What makes a nanobody bind a DUF6879 protein better? A walk through one design series

The target is a DUF6879 domain-containing protein from Archaea, and the binder is a nanobody. Every structure and every change in binding described here comes from computer prediction; nothing has been measured at the bench.

Target sequence: MLRYFKNFKKYAFRLELLQEYKVDGEKKDFEDFLKTGKIKKEYNDEEYLIIKNAKDRNASMSRVHVFELPLTDYLKFEFKMYKFNELAGEKIFLLDKLDFEKINSNINFDFWLFDDKIVLKMNYDKEGRFLGFEEIRTDLRKFIELKDKLLSISKALKSIS

Starting nanobody, numbered straight along the chain: QVQLQESGGGSVQAGGSLKLSCAASGRTFSDLIVGWFRQAPGQDREFVATINPGGSTLYADSVKGRFTISRDNAKNTGYLQMNSLKPEDTAVYYCAALRPSKYPPLELYDYWGQGTQVTVSS

The two are predicted to dock like this:
């Protein structure tokens, strides 16, 4: 995983479809958010540095998160956490699931796309815990076209606040 | 840091069985996602199976029903039971381990073994 984030030259794009992810490293911060409504994050972690490194080399990182209404508590937490990703240089976009469904894409799973060269299909169990990834290196045009479409119709997080 | 060592590869006739092992050394194995991948000559590395710390599994369509992934956290070892082997299963099999991302899920550490050869003759 880490080498893909260090090796891309032009862009990395993420599609997120789940309304909740169970990430062990977020558990305490999410619980604190449920109690207080407040977010706490340190900017010196490895993720921040990867996003900043990409920006420093003029590569871009972007993300579309497809959401359902009403928002889950996890998405309320995660959308606030996305402000830290934006400060590091990631471009964050949100898309209502109803608009995503109008695209009628055969791609209905989470993925990372790097440089038009590789897709990582991100697998999750039914509880939203990560289950590993699969590399896809052929027939990538559909992922590239979906990325372009999603970015064209999604709303930038900066424009919503 | 985690180091991975595969074993159990070899040659078998079609219809036979093999069990691969992936021994982990280093800190804890129990919080890692364990995966098996394979690469045949002249082809890209292919996903075979994964198992997460919670025991949920995923299989490639080409092996579903024939292969079973498992783990023994007390022994820091993952396994791939391969039944009803076909010549098309011939490949170098790699064990991999992934640590879940800390916040938010942008990256996971990945660890790879050196690979073990599986050869299935007709």

The first mutant carries p.Thr50Ser in CDR2 and p.Tyr103Pro, p.Leu106Ile and p.Asp110Thr in CDR3. After these substitutions, the binder is predicted to bind more loosely, so the starting design remains the parent sequence. Ser50 keeps the side-chain hydrogen bond to the backbone of target Leu131 but loses Thr50's packing there. Tyr103 gives up its hydrogen bond to target Asp29, while Pro103 rests on Glu26, Phe77 and Met81. Ile106 still packs on Phe5 and Glu47, trading Trp112 of the target for Ile50. Asp110 had a salt bridge with target Arg3 and a hydrogen bond to the backbone of Met1; Thr110 has no lasting contact. Losing that charge pairing may matter most, though four changes together can't settle it.

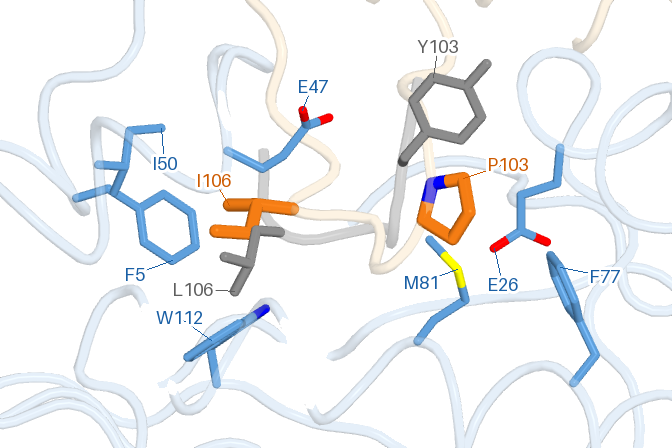
Close-up of p.Tyr103Pro and p.Leu106Ile near target Phe5, Glu26, Glu47 and Met81, with the old side chains gray, the new ones orange and the target's residues blue. Here and below, any dashes link polar atoms that lie close in one sampled model; the discussion ignores those that don't recur across predictions.

The next mutant has one substitution, p.Asn52Arg, in CDR2. Once it is made, the binder will probably grip the target far more loosely than the parent sequence does, and Asn52 stays. Asn52 hydrogen-bonds to target Asp125 and packs on Leu131. With Arg52, the model no longer settles on a reliable placement. Opposite charges might have suited Asp125, but arginine is much larger than asparagine, and its bulk is a plausible problem here.

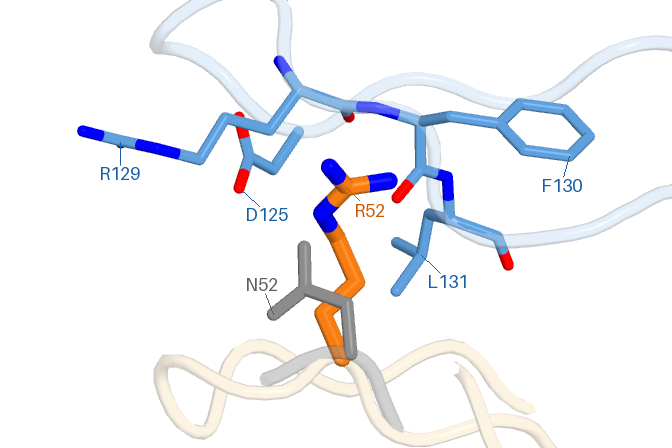
Close-up of p.Asn52Arg, laid onto the parent pose, with target Asp125, Arg129, Phe130 and Leu131.

Position 52 changes again in the following mutant, p.Asn52Asp, this time alongside p.Ser101Ala in CDR3. Under this pair, the predicted affinity of the binder moves sharply downward, and the parent sequence is unchanged. Asp52 is close to asparagine in size but carries a negative charge, which would probably be unwelcome beside the target's Asp125. Ser101 only grazes Val23 and Gly25, so its loss looks like the smaller one, but the two substitutions aren't separated. Neither new residue gets a trustworthy position.

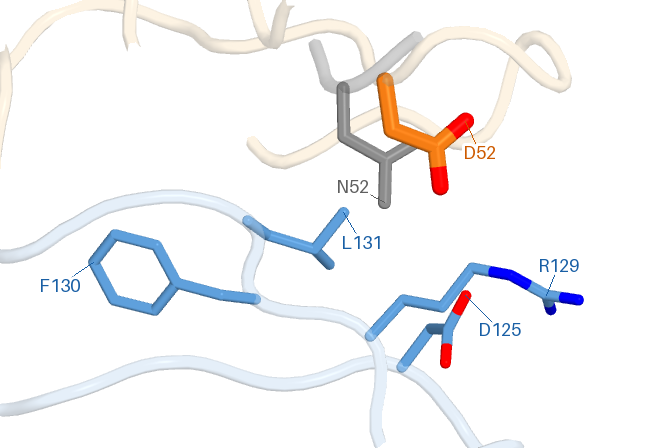
Close-up of p.Asn52Asp with target Asp125, Arg129, Phe130 and Leu131.

Now a single substitution in CDR1, p.Ile33Gln. After it, the binder is predicted to bind much more loosely, and Ile33 is kept. Ile33 packs on Phe130 and Leu131 of the target, both greasy side chains. Glutamine is polar and probably pays a price for being buried against them; the model finds no dependable arrangement for it.

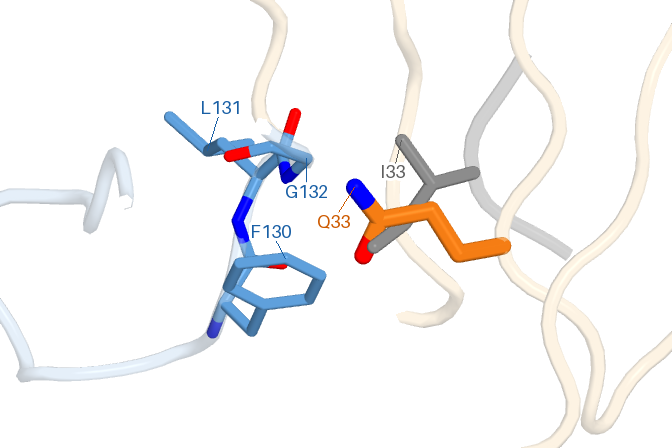
Close-up of p.Ile33Gln with target Phe130, Leu131 and Gly132.

The next mutant combines p.Leu58Ile in CDR2 with p.Tyr109His in CDR3. Once both are made, the binder will, by prediction, grip the target more tightly than the parent sequence does, so both are carried forward. Ile58 packs on target Asn123 and Leu131, just as Leu58 did. His109 keeps the hydrogen bond to Glu46 but drops tyrosine's packing on Leu2 and Glu46. Elsewhere, Ser56 picks up packing on Leu131. The contact list doesn't clearly explain the gain, and the pair can't be split.

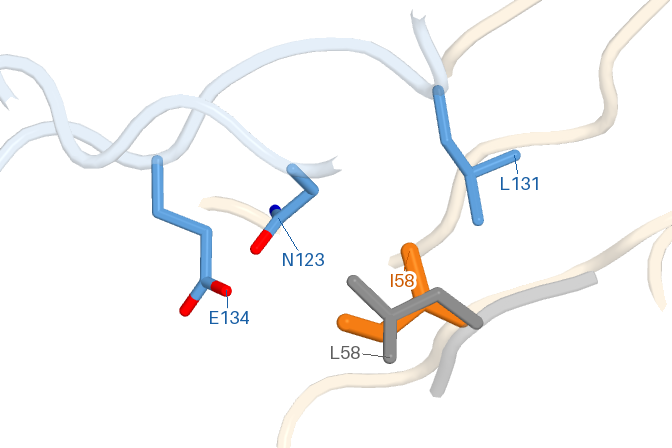
Close-up of p.Leu58Ile with target Asn123, Leu131 and Glu134.

From this new parent sequence, a mutant takes p.Asn52His in CDR2 and p.Leu98Asn, p.Lys102His and p.Pro104Tyr in CDR3. Under these four, the modelled affinity moves a long way downward, and none is kept. Before the change, Asn52 bonds to Asp125, Leu98 packs on Phe133, Lys102 on Gly25, and Pro104 on Val23 and Glu26. Afterward no replacement has a reliable pose. Polar Asn98 is probably a poor partner for the aromatic Phe133, but any of the four could be to blame.

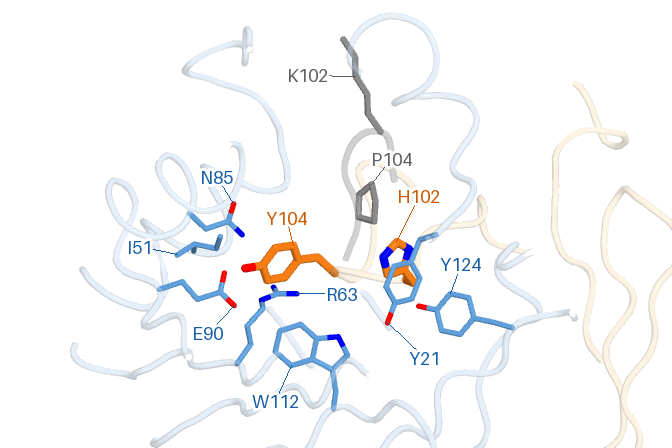
Close-up of p.Lys102His and p.Pro104Tyr, laid onto the parent pose, with target Tyr21, Arg63, Asn85 and Trp112.

Another four-part mutant has p.Asn52Trp in CDR2 and p.Tyr103Asn, p.Pro104Ala and p.Pro105Trp in CDR3. After these substitutions, the binder is expected to bind far more loosely, and the parent sequence stands. Asn52 again loses its bond to Asp125. Tyr103 had packed on Met81, Pro104 on Val23 and Glu26, and Pro105 on Arg63; none of the new side chains is placed with confidence. Two bulky tryptophans in place of smaller residues may simply not fit, though the blame can't be shared out.

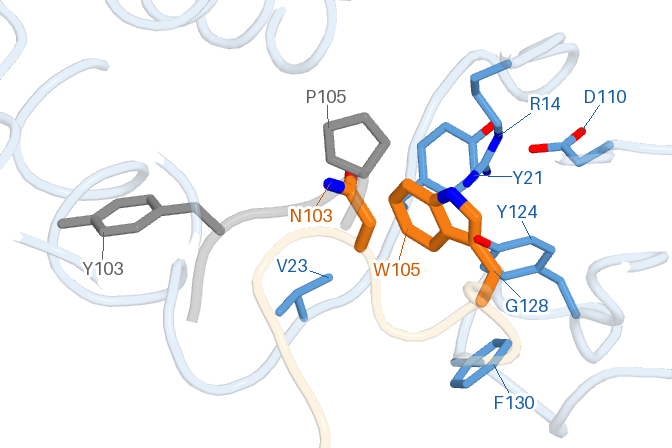
Close-up of p.Tyr103Asn and p.Pro105Trp, laid onto the parent pose, with target Arg14, Val23, Tyr124 and Phe130.

The mutant after that brings p.Thr50Leu in CDR2 together with p.Pro105Asn, p.Leu106Ile and p.His109Thr in CDR3. Once they are made, the binder will probably grip the target far more loosely than the parent sequence does, and all four are dropped. Leu50 can't make Thr50's side-chain hydrogen bond to the Leu131 backbone, which is one likely cost. Pro105 had packed on Arg63, Leu106 on Phe5, Glu47, Ile51 and Trp112 of the target, and His109 had bonded to Glu46. The model can't firmly place any replacement.

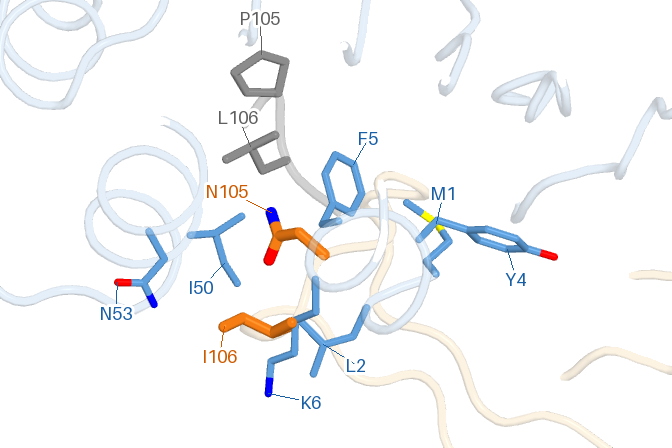
Close-up of p.Pro105Asn and p.Leu106Ile, laid onto the parent pose, with target Met1, Phe5 and Ile50.

Next come p.Ile58Asn in CDR2 and p.Arg99Lys, p.Pro105Ala and p.Glu107Leu in CDR3. Under this set, the predicted affinity of the binder moves upward, and all four join the parent sequence. Asn58 keeps the packing on Leu131, loses Asn123, and gains a hydrogen bond to target Glu134. Position 99 has no steady contact either way, and Ala105 only brushes Arg14. The big swap is at 107: glutamate gives up a salt bridge with Arg14 and a hydrogen bond to Tyr124, while leucine packs on Phe5, Glu47 and Ile50. A greasy side chain plausibly suits Phe5 and Ile50, but the credit belongs to the set.

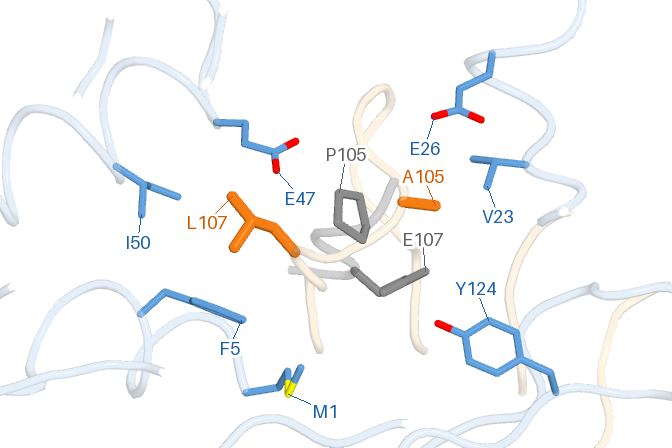
Close-up of p.Pro105Ala and p.Glu107Leu with target Phe5, Glu47, Ile50 and Tyr124.

Position 33 in CDR1 returns with p.Ile33Val alone. After it, the binder is predicted to bind more tightly, and Val33 is carried forward. Ile33 was touching only Phe130 in this parent sequence; Val33 packs on both Phe130 and Leu131. Valine is slightly smaller yet still greasy, which may let it fit better. CDR3 shifts too: Tyr103 gains a backbone hydrogen bond to Glu26, and Leu107 reaches Met1, while His109 loses its bond to Glu46.

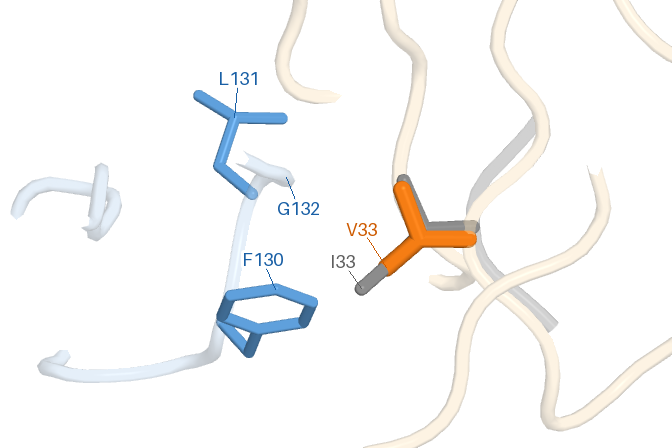
Close-up of p.Ile33Val with target Phe130, Leu131 and Gly132.

The next mutant has p.Asp31Ser and p.Val33Tyr in CDR1, with p.Tyr103Phe and p.Pro104Asn in CDR3. Once these are made, the binder will, in the model, grip the target far more loosely than the parent sequence does, so none is retained. Asp31 touches nothing steadily. Val33 packs on Phe130 and Leu131, where a tyrosine is probably too large. Tyr103 sits among Glu26, Tyr74, Phe77, Glu78 and Met81 and hydrogen-bonds to Glu78; Pro104 packs on Asn85. No new side chain has a believable position, and the harm can't be pinned on one of them.

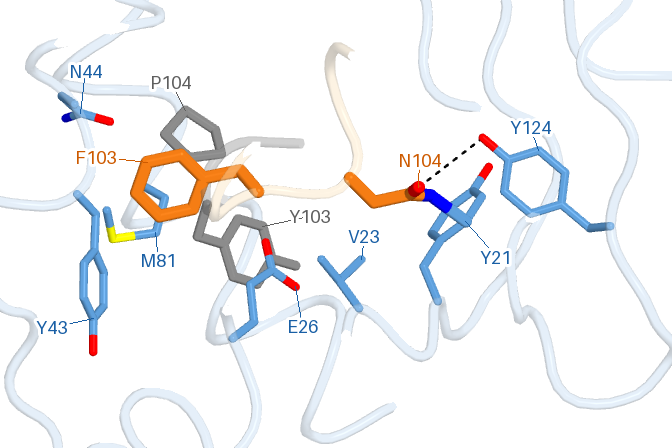
Close-up of p.Tyr103Phe and p.Pro104Asn with target Glu26, Tyr43, Met81 and Tyr124.

A two-part mutant follows: p.Val33Ala in CDR1 and p.His109Asn in CDR3. Under this pair, the computed affinity moves far downward, and the parent sequence holds. Alanine probably offers too little surface to Phe130 and Leu131. His109, which by now packs on Met1 and hydrogen-bonds to Glu47, is lost at the same time, so the two effects stay tangled. Neither replacement is placed reliably.

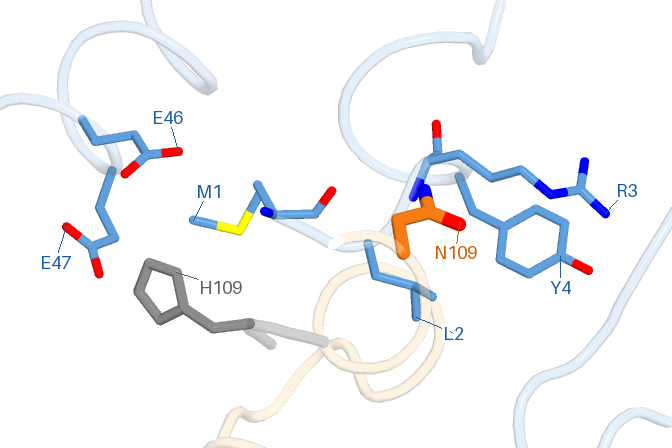
Close-up of p.His109Asn, laid onto the parent pose, with target Met1, Leu2, Glu46 and Glu47.

Then p.Ser56Tyr in CDR2 joins p.Tyr103Phe, p.Leu106Phe and p.Asp110Val in CDR3. After these substitutions, the binder is predicted to bind about as before, and the parent sequence is kept. Tyr56 loses the hydrogen bond to Asp125 but packs on Asp125, Lys126 and Leu131. Phe103 loses the one to Glu78 yet still packs on Glu26, Glu78 and Met81. Phe106 leaves Ile51 for Glu16, Tyr21 and Val23, and Val110 swaps a hydrogen bond to the Leu2 backbone for packing on Leu2 and Phe133. Perhaps the added greasy contact offsets the lost polar ones.

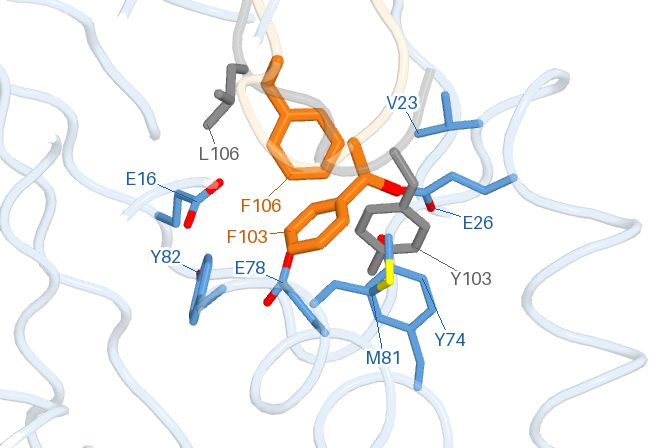
Close-up of p.Tyr103Phe and p.Leu106Phe with target Glu16, Val23, Glu26 and Glu78.

The following mutant holds p.Asp31Glu in CDR1 and p.Leu98Phe, p.Lys99Arg and p.His109Glu in CDR3. Once they are made, the binder will probably grip the target more loosely than the parent sequence does, and all four are set aside. Phe98 still packs on Phe133, and positions 31 and 99 make no steady contact before or after. His109 loses its packing on Met1 and its bond to Glu47, and Glu109 ends up near Glu46. That like-charge pairing is the likeliest cost, though not an isolated one.

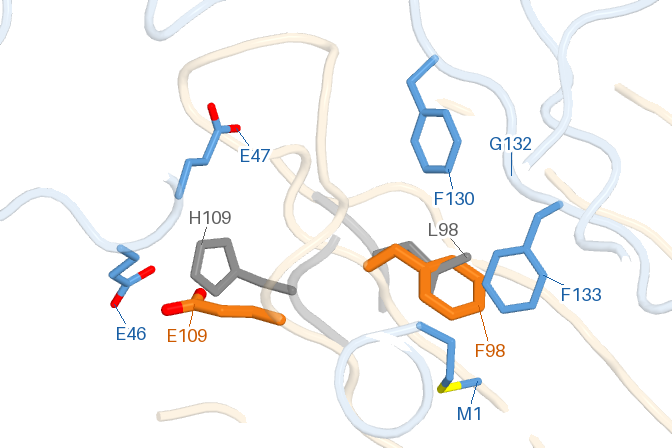
Close-up of p.Leu98Phe and p.His109Glu with target Met1, Glu46, Glu47 and Phe133.

One more mutant combines p.Val33Met in CDR1 with p.Leu98Phe, p.Pro104Trp and p.His109Pro in CDR3. Under these four, the predicted affinity of the binder moves steeply downward, and the parent sequence stays as it is. Val33's packing on Phe130 and Leu131, Leu98's on Phe133, Pro104's on Asn85 and His109's contacts with Met1 and Glu47 all lose their reliable placement. Proline can't supply histidine's side-chain hydrogen bond, which may contribute, but the four can't be told apart.

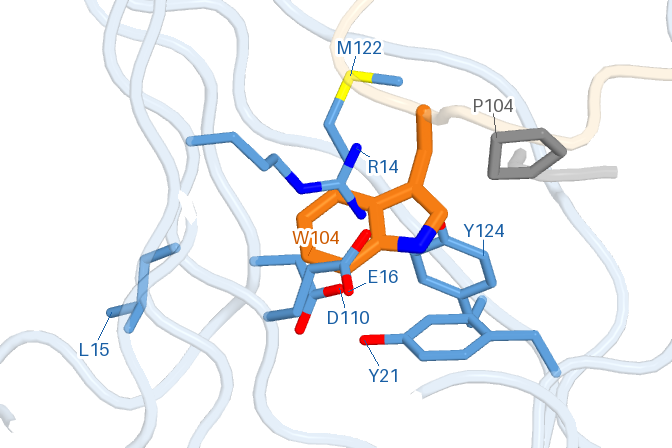
Close-up of p.Pro104Trp, laid onto the parent pose, with target Arg14, Glu16, Tyr21 and Tyr124.

The best design overall is therefore the parent sequence that came out of p.Ile33Val. Relative to the start it carries p.Ile33Val, p.Leu58Asn, p.Arg99Lys, p.Pro105Ala, p.Glu107Leu and p.Tyr109His, and it is predicted to bind far more tightly.

Final nanobody: QVQLQESGGGSVQAGGSLKLSCAASGRTFSDLVVGWFRQAPGQDREFVATINPGGSTNYADSVKGRFTISRDNAKNTGYLQMNSLKPEDTAVYYCAALKPSKYPALLLHDYWGQGTQVTVSS

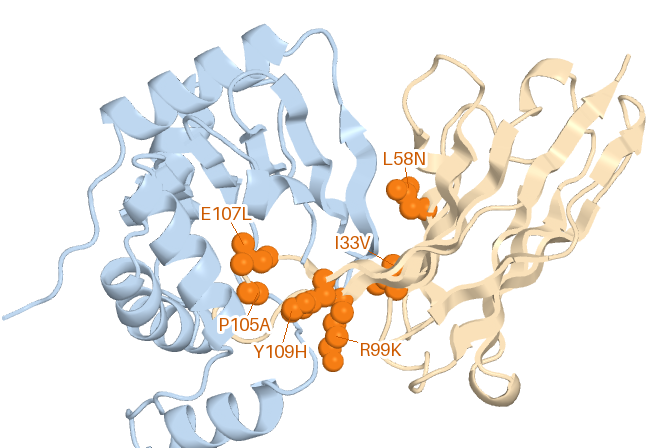
The whole final complex, target pale blue and binder pale orange, with the side chains that differ from the start as orange spheres.

So what does this target want from a binder? At position 33, against target Phe130 and Leu131, the predictions favor a compact, branched, greasy side chain: valine beats isoleucine, and glutamine alone does great harm. Alanine, methionine and tyrosine also fare badly there, but always with other changes. At 52, the predictions favor keeping the asparagine that bonds to Asp125; arginine fares badly by itself, and aspartate, histidine and tryptophan do so in company. Thr50 looks best left alone too, with less certainty.

In CDR3, leucine at 107 looks well matched to Phe5 and Ile50, and histidine at 109 seems to suit the stretch around Met1, Glu46 and Glu47, where an added negative charge is a poor bet. Both came in with other substitutions, as did Asn58, which bonds to Glu134. Every mutant that alters Pro104 does much worse in the model, again never alone. Tyr103 may tolerate phenylalanine, since one combination holds steady with it and another collapses. Above all, the predictions favor small, shape-conscious changes at the Phe130 and Leu131 patch, and caution about bulk or negative charge beside Asp125.